# An antibody Fv against a bacterial KTSC domain

The Fv covers a surface of a bacterial KTSC domain-containing protein made of two helical stretches, the short turn between them and a glycine-rich loop near the N-terminus. All structures and effects on binding described here come from computation rather than measurement.

Target: MKKYRNLGGGSNVAAYEITADAITIKFIDGTVHTYDAKKPGAAHVAQMKVMALAGKGLFDYIKRYVKSNHAK

Starting Fv: VH: QVQLVQSGAEVKKPGASVKVSCKASGYIFDDHYLHWVRQAPGQRLEWMGWIDIKLNVLRYSQKFQDRVTITRDTSTTTAYMELSSLRSEDTAVYYCALDLDPGGGGYLDIWGQGTMVTVSS VL: DIVMTQSPDSLAVSLGERATINCKSSQSLYSWEKKKDLLAWYQQKPGQPPNLLIYWASTRYSGVPDRFSGSGSGTDFTLTISSLQAEDVAVYYCHQDDGFTSTFGGGTKVEIK

This is the structural model for those sequences.
């Protein structure tokens, strides 16, 4: 997994792994979730990949728009 | 000091494309985002997208994603915004602007002078 | 999408008097990553780009006079000019940006009464 840069300073996202159709996120509490085209859907996954690479806004996006809608 | 200098005014016909340049000079951090924002006459400011110049990571406004292309040239520290399939409602001043907060502060510190694009038949 | 609503649309204030501009968002602007409300205020004069005044709801940008202050949280925000000067005649915009959407308010024109 790649370390989430957490440029905002207060994110609960620790790390992520990007694949063609999914993103897997490890949180600071050790929880791991995979987000894919079924849950939450391809459009959300594409946006999460952008924010993960940018190193900011990913946790805010999850809290606001994705919540618990993950595949695993 | 960081400065953004944009290319000059343009007049275009409907259906054409326009490409606006934004050259950054002075001190720029790698993790900063350069945004494109437009303002039609008498209208509010309207965000079009951003680019991280170092990472070449982009985010487009949903409204513009089918017609806007944002690019950069790292050797000249210059960003570009191209808007295709122009219509009269695309007549506006186009701004580039920087968010200098490394974490993305949600605010735009530095603005270019603006580029007037006029679309008329 | 987050809707940003400014009021009033225009405001006439005598020199030296207080001007108050309100901005409401359709959703909370709180950022869990920044632990701030991501609300900014800009001043724009005719023929010029916007200039940043206030960020994170209440933090004054460097070089901005003390008469400008911001307050509020969540969905309700206020820009106050405590003693209006002639050079403060402009349009003022509130702005939110969460990295997914970015929305400006409709603007408030401030004039000398």
């Amino acid at each position: 997994m790649k370390k989430y840069r957490n440029l905002g300073g207060g994110s609960n996202v620790a790390a992520y792994e990007i694949t063609a159709d999914a993103i897997t996120i490890k949180f600071i509490d050790g929880t791991v979730h995979t987000y894919d085209a079924k849950k939450p859907g391809a459009a959300h996954v594409a946006q999460m990949k952008v924010m993960a690479l940018a190193g900011k806004g990913l946790f805010d996006y999850i809290k606001r728009y994705v919540k618990s809608n993950h595949a695993k | 000091q960081v400065q953004l200098v944009q290319s000059g005014a343009e007049v275009k016909k409907p259906g054409a494309s326009v490409k606006v340049s934004c050259k950054a000079s002075g001190y720029i951090f790698d993790d900063h985002y350069l945004h494109w924002v437009r303002q039609a006459p008498g209208q509010r400011l309207e965000w079009m997208g951003w680019i991280d110049i170092k990472l070449n990571v982009l985010r487009y406004s949903q409204k513009f994603q089918d017609r806007v292309t944002i690019t950069r040239d790292t050797s000249t520290t210059t960003a570009y915004m191209e808007l295709s399939s122009l219509r009269s409602e695309d007549t506006a001043v186009y701004y580039c602007a920087l968010d200098l907060d490394p974490g993305g502060g949600g605010y735009l510190d530095i603005w270019g002078q603006g580029t007037m694009v006029t679309v008329s038949s | 999408d987050i809707v940003m609503t400014q009021s009033p649309d225009s405001l006439a204030v005598s020199l030296g008097e207080r001007a108050t501009i309100n901005c409401k968002s359709s959703q909370s602007l709180y950022s869990w990553e920044k632990k701030k409300d991501l609300l900014a205020w800009y001043q724009q004069k005719p023929g010029q780009p916007p200039n940043l005044l206030i960020y994170w709801a209440s933090t004054r940008y460097s070089g901005v006079p003390d008469r400008f202050s911001g307050s509020g949280s969540g969905t309700d925000f206020t820009l106050t000019i405590s003693s209006l000067q002639a050079e403060d005649v402009a349009v003022y915009y509130c702005h939110q940006d969460d990295g997914f959407t970015s929305t400006f308010g409709g603007g408030t024109k401030v004039e000398i009464k």

Numbering runs sequentially along each chain, without an antibody scheme. Binder residues are marked heavy-chain or light-chain, and unmarked residues belong to the target.

The heavy chain meets R5 in the target's loop, the first helix from Q47 to A54, and K56 in the turn. Light-chain CDR-L1 lies between the loop and the second helix, L58 to Y65, while CDR-L3 spans both helices.

## The second helix, the turn and the N-terminal loop

Step 1 combines heavy-chain P102Q with light-chain W32D. The proline grazes L7 and K56, while the tryptophan rests against F59, D60 and K63. The modelled interface deteriorates. The aspartate forms a salt bridge with K63 but sits near the like-charged D60, and heavy-chain contacts with Q47, V50 and L53 disappear. Repulsion and loss of the broad ring are plausible causes, though the glutamine may contribute.

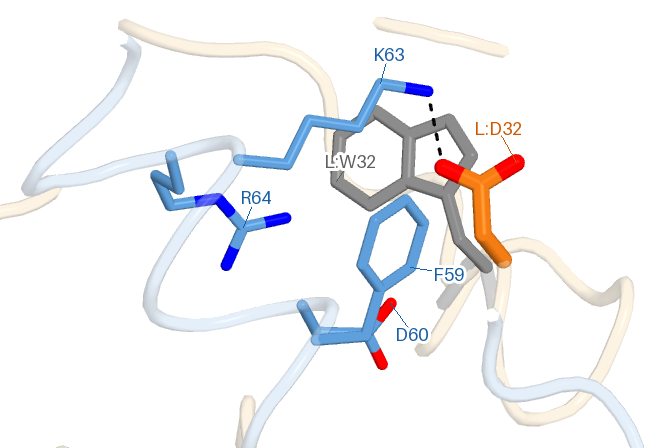
Light-chain W32D beside F59, D60, K63 and R64, with the old side chain gray, the new one orange and target residues blue. In every panel, a dashed line is a polar contact in that particular model; the description keeps to bonds found in a majority of the models.

Step 2 makes heavy-chain Y33F and G103K. The CDR-H1 tyrosine hydrogen-bonds to the A54 backbone and leans on K56; the CDR-H3 glycine brushes L7, G8 and K56. The pair is expected to reduce affinity sharply. Phenylalanine lies against A54 and K56 without the hydrogen bond, and lysine reaches L7. A positive side chain near K56, replacing a flexible glycine, may be costly, but this step cannot separate the substitutions.

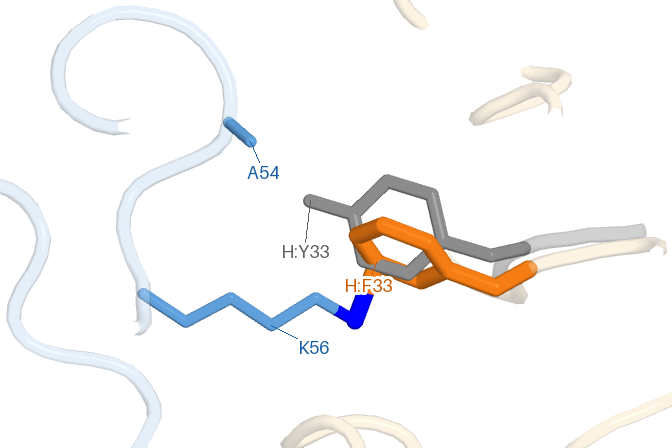
Heavy-chain Y33F with target A54 and K56.

In step 3, heavy-chain D31Y replaces a salt-bridge partner of R5, and heavy-chain G104R replaces a glycine that just reaches K56. The predicted loss is large. The variant cannot be placed reliably, so its contacts are unknown. Removing an acid and adding a base probably suits this positive patch poorly.

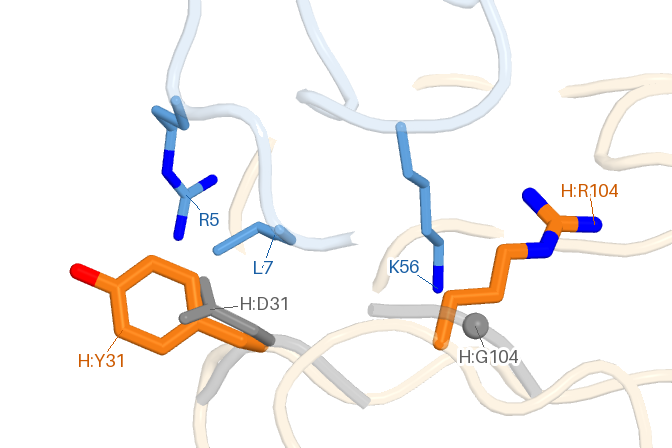
Heavy-chain D31Y and G104R, laid onto the earlier design's pose, near R5, L7 and K56.

Step 4 brings light-chain S28T and E33L. The serine only skims R64. The glutamate hydrogen-bonds to Y4, S11 and the backbone of G57, L58 and F59. Affinity is expected to fall steeply, and no dependable pose emerges. The carboxylate appears to cap the start of the second helix, where backbone NH groups need acceptors that a leucine side chain cannot supply.

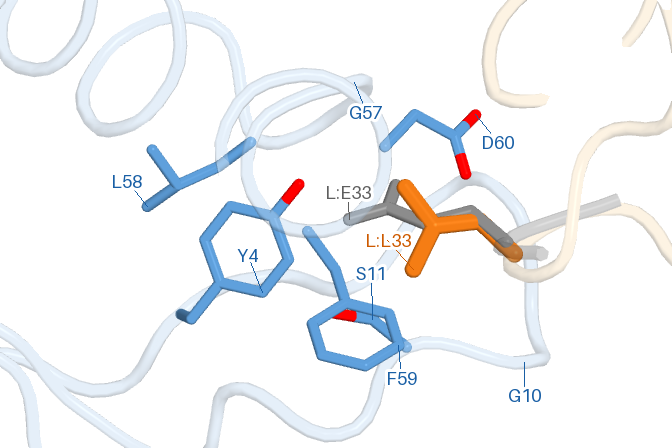
Light-chain E33L, superimposed on the earlier pose, with Y4, G10, S11 and G57 through D60.

## The first helix

Step 5 pairs heavy-chain Y33V, at the tyrosine touching A54 and K56, with heavy-chain R59S, at the CDR-H2 arginine that lies along Q47 and hydrogen-bonds to it. The result is a predicted loss. Valine hardly reaches K56, serine makes no lasting contact, and packing on V50 and L53 goes too. Both side chains seem too short to hold this face.

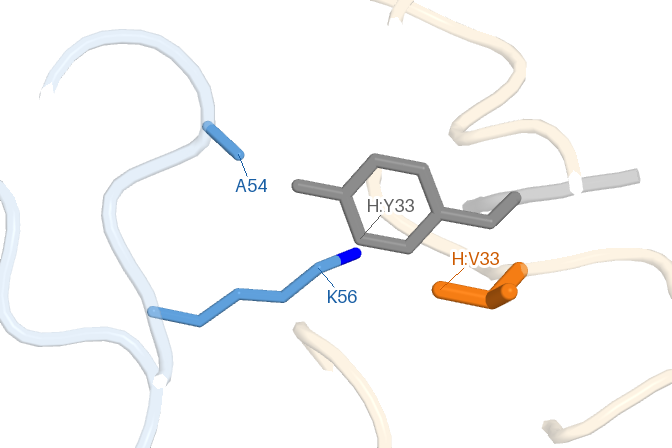
Heavy-chain Y33V beside A54 and K56.

Step 6 replaces the same partners of A54, K56 and Q47 through heavy-chain Y33W and R59N. Predicted affinity is essentially unchanged. Tryptophan settles against M51 and K56, while asparagine only brushes Q47 and V50. The larger ring may compensate for the lost arginine contacts, suggesting that aromatic bulk is useful here.

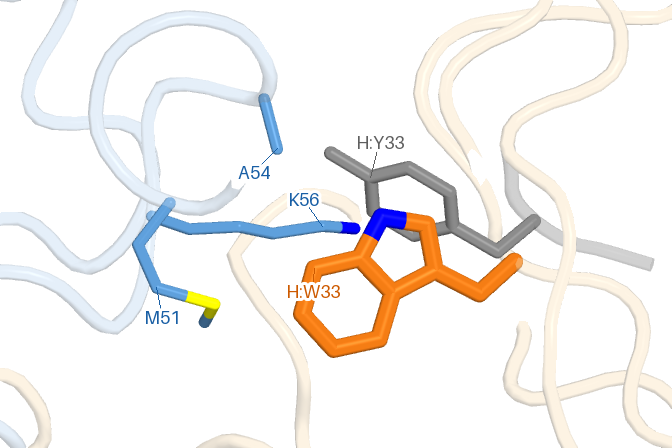
Heavy-chain Y33W among M51, A54 and K56.

## CDR-H3, CDR-L1 and their neighbours

Step 7 introduces heavy-chain G103N and light-chain L29Q. Both original residues make glancing contacts, the glycine with L7, G8 and K56 and the leucine with R64. The modelled interface deteriorates badly. Asparagine meets L7 and glutamine still grazes R64, but light-chain D98 loses its bonds to R64 and Y65, despite new contacts nearby. As in step 2, the loop may need glycine's backbone freedom.

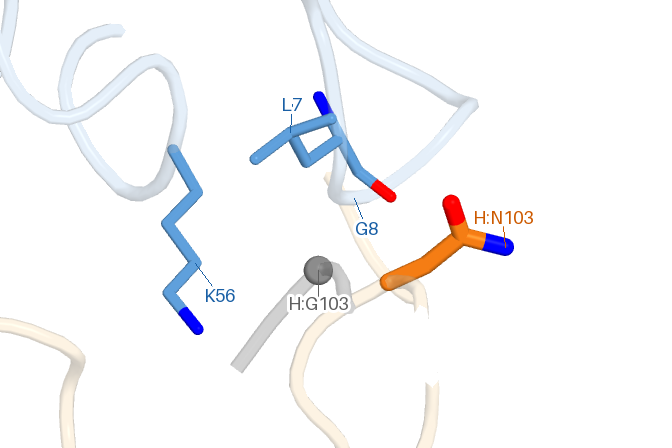
Heavy-chain G103N near L7, G8 and K56.

Step 8 joins heavy-chain G104E, at the glycine next to K56, with light-chain Y30I, whose original residue bonds to R64 through its backbone. A large loss is predicted, with no trustworthy pose to explain it. Variants with either charge at heavy-chain position 104 have now fared poorly, hinting at a need for glycine, although the branched isoleucine could also distort CDR-L1.

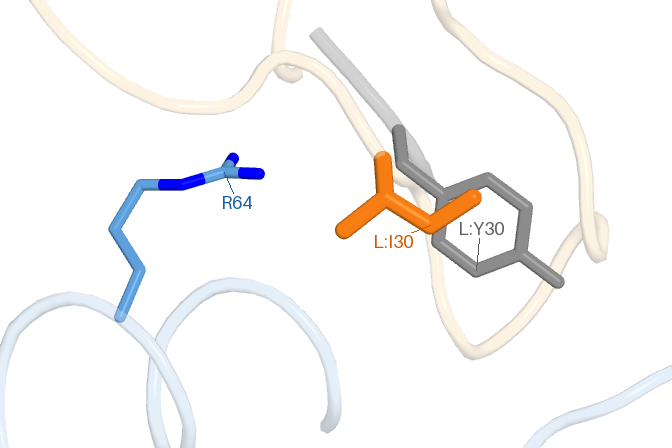
Light-chain Y30I with target R64.

Step 9, still working from the starting design, combines heavy-chain Y33F with light-chain K34Y. The old tyrosine contacts A54 and K56, and the lysine rests on G8. This pair is expected to enhance affinity and becomes the running best. Both new rings reach L7, with phenylalanine also covering A54 and K56 and tyrosine covering G8. Heavy-chain D52 gains a salt bridge to R5, and light-chain Q27 takes over the Y65 hydrogen bond from light-chain D98. Burial of L7 is a likely benefit. The result also casts suspicion on heavy-chain G103K in step 2.

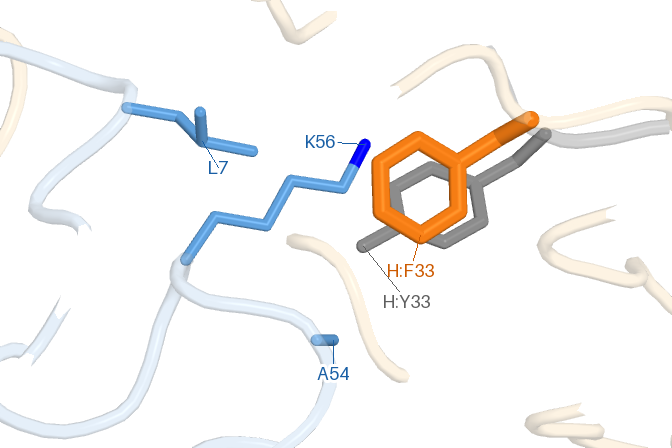
Heavy-chain Y33F beside L7, A54 and K56.

Step 10 makes light-chain S31A and Y34S, replacing a serine hydrogen-bonded to D60 and the new tyrosine over L7 and G8. The modelled interface suffers greatly. Alanine scarcely touches D60, the new serine scarcely touches G8, and heavy-chain F33 also leaves L7. Losing both a polar anchor and the cover over L7 probably accounts for it.

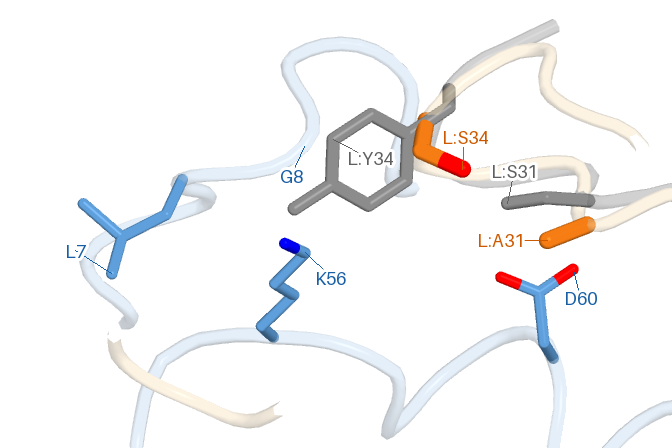
Light-chain Y34S and S31A with L7, G8, K56 and D60.

In step 11, light-chain S31Y changes that same partner of D60, and light-chain E33Q changes the glutamate bonded to Y4, S11 and the start of the second helix. The predicted loss is severe, and the binding pose becomes uncertain. Glutamine keeps roughly the glutamate's shape, so together with step 4 this suggests that the charge matters, even near D60. Crowding by the tyrosine is another possibility.

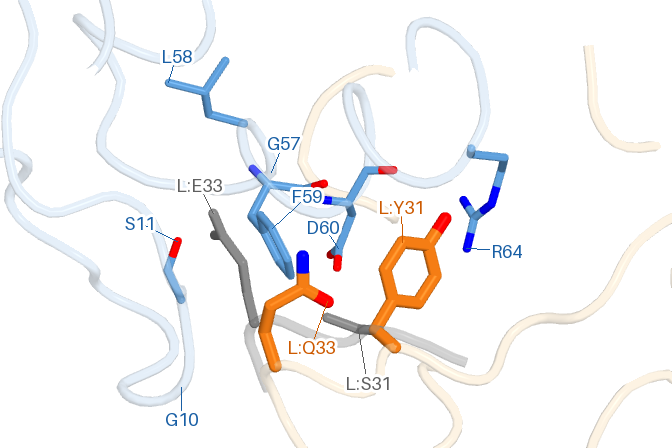
Light-chain E33Q and S31Y, overlaid on the earlier pose, with G10, S11, G57 through D60 and R64.

## CDR-L3 and the edge at R5

Step 12 makes heavy-chain L100N and light-chain F100L. The heavy-chain leucine has no persistent target contact; the light-chain phenylalanine sits against M51, Y61 and Y65. The modelled interface improves, and both substitutions enter the running best. The new leucine shifts the packing toward Q47, V50 and M51, and heavy-chain D30 replaces heavy-chain D31 and D52 as the partner of R5. Leucine may fit the first helix more comfortably. The asparagine remains off the target but could influence loop shape.

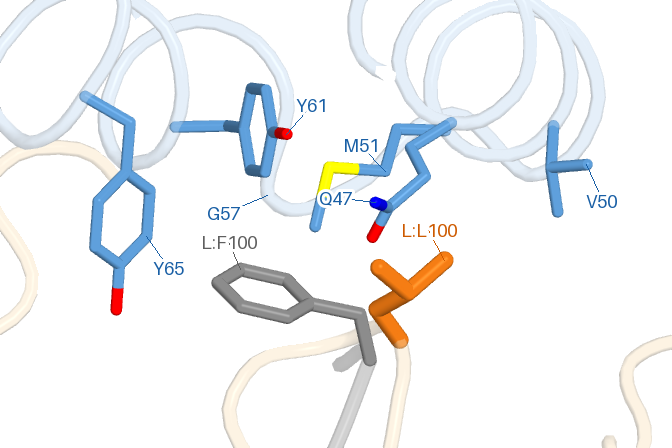
Light-chain F100L among Q47, V50, M51, G57, Y61 and Y65.

Step 13 tries heavy-chain D30N, at the aspartate now holding R5, with light-chain Y30F, at the backbone contact to R64. Predicted affinity holds about level, and the running best stays as it is. Asparagine lets go of R5, but heavy-chain D31 and D52 resume their salt bridges, and phenylalanine preserves the backbone bond. Neighbouring acids apparently stand in for one another.

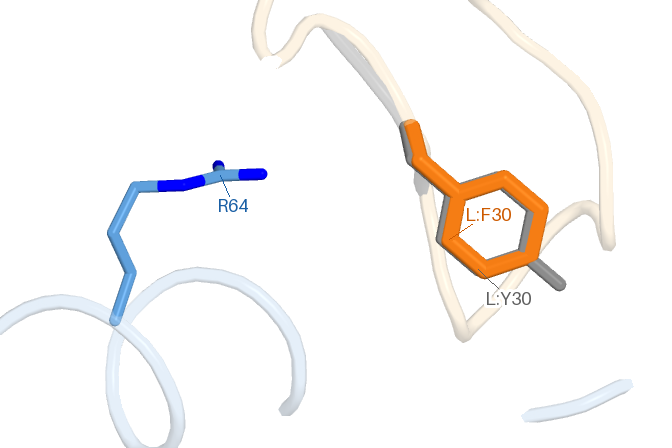
Light-chain Y30F next to R64.

## Around L7 and the turn

Step 14 couples the heavy-chain reversion F33Y with heavy-chain V57W. The phenylalanine covers L7, A54 and K56, and the valine touches L53. These substitutions are expected to reduce affinity considerably. Tyrosine regains its A54 hydrogen bond and tryptophan spreads over L53 and A54, but both rings that covered L7 lose it, and heavy-chain D30 releases R5. The hydroxyl, the added bulk or both may displace the binder from the target's loop.

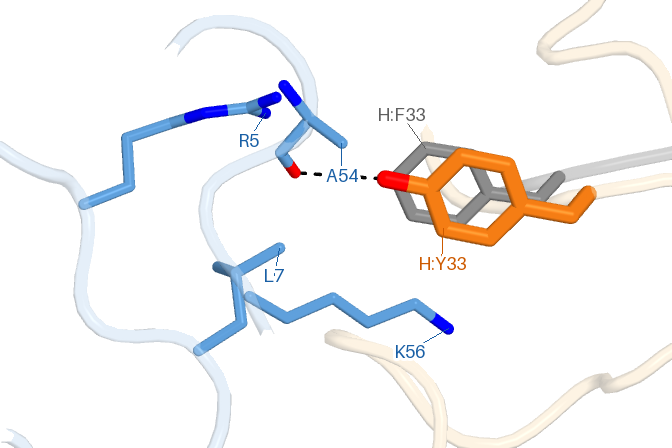
Heavy-chain F33Y with R5, L7, A54 and K56.

Step 15 makes light-chain W32F and Y34S. The tryptophan spans F59, D60, K63 and R64, and the tyrosine covers L7 and G8. A large predicted loss follows. Phenylalanine keeps the backbone bond to D60 but packs against only F59 and K63, while serine retains G8 alone. Smaller side chains probably leave too much surface uncovered, consistent with steps 1 and 10.

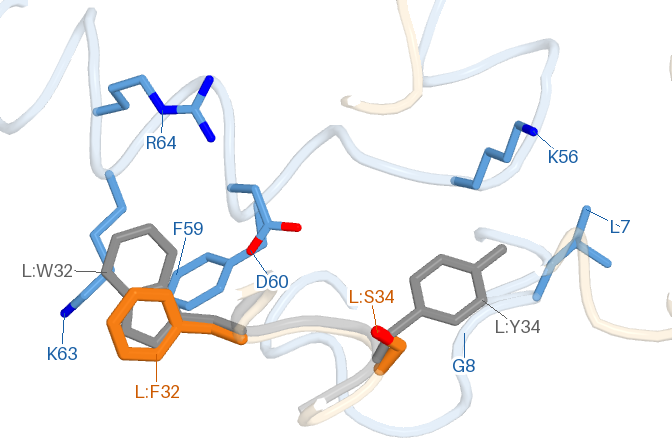
Light-chain W32F and Y34S near L7, G8, K56, F59, D60, K63 and R64.

Step 16 combines heavy-chain P102G with light-chain T101S, at positions with no stable target contact. There is a predicted gain, and the variant becomes the running best. Neither new residue holds the target, so direct contacts do not explain it. Elsewhere, heavy-chain R59 hydrogen-bonds to Q47, light-chain L100 reaches Y61, and R5 passes from heavy-chain D30 to heavy-chain D52. The smaller residues may let the loops settle differently.

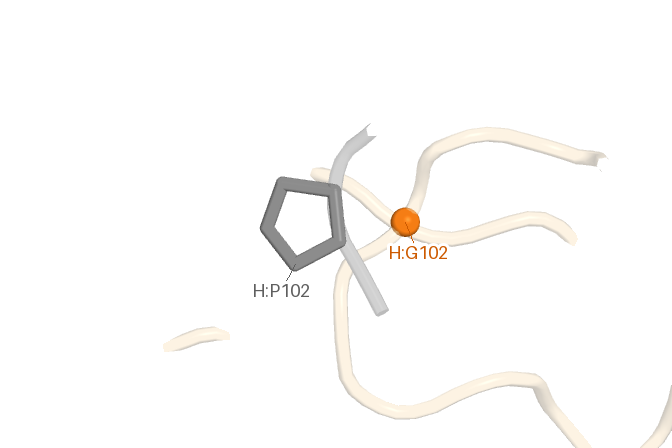
Heavy-chain P102G, with no target residue close enough to be drawn.

## The interface as a whole

The best design overall comes from step 16 and carries heavy-chain Y33F, L100N and P102G with light-chain K34Y, F100L and T101S. Its interface is modelled with confidence, and the predicted gain over the start is large.

Final Fv: VH: QVQLVQSGAEVKKPGASVKVSCKASGYIFDDHFLHWVRQAPGQRLEWMGWIDIKLNVLRYSQKFQDRVTITRDTSTTTAYMELSSLRSEDTAVYYCALDNDGGGGGYLDIWGQGTMVTVSS VL: DIVMTQSPDSLAVSLGERATINCKSSQSLYSWEYKKDLLAWYQQKPGQPPNLLIYWASTRYSGVPDRFSGSGSGTDFTLTISSLQAEDVAVYYCHQDDGLSSTFGGGTKVEIK

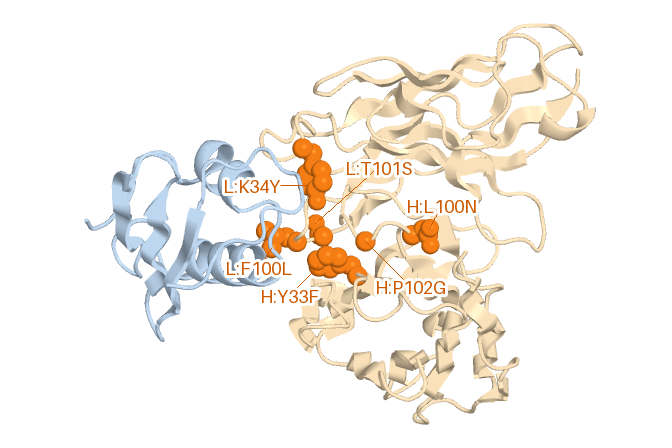
The final complex, with the target pale blue, the binder pale orange and side chains that differ from the start as orange spheres.

Because the substitutions come in pairs, preferences at single positions are inferences. The predictions favor an interface built on CDR-L1: light-chain E33 as a carboxylate at the start of the second helix, light-chain S31 as a small hydrogen-bonding partner for D60, and light-chain W32 as a broad ring along that helix. They favor aromatic cover over L7 from heavy-chain F33 and light-chain Y34. Along the first helix, they favor medium-sized hydrophobes at light-chain L100 and heavy-chain V57, alongside heavy-chain W50 and the long polar heavy-chain R59. R5 appears to want a nearby acid, with latitude over which one.

The changes to avoid, by these predictions, are neutralizing light-chain E33, shrinking light-chain W32 or Y34, removing the ring at heavy-chain position 33, and putting side chains on heavy-chain G103 or G104, where the target seems to prefer a small, flexible loop.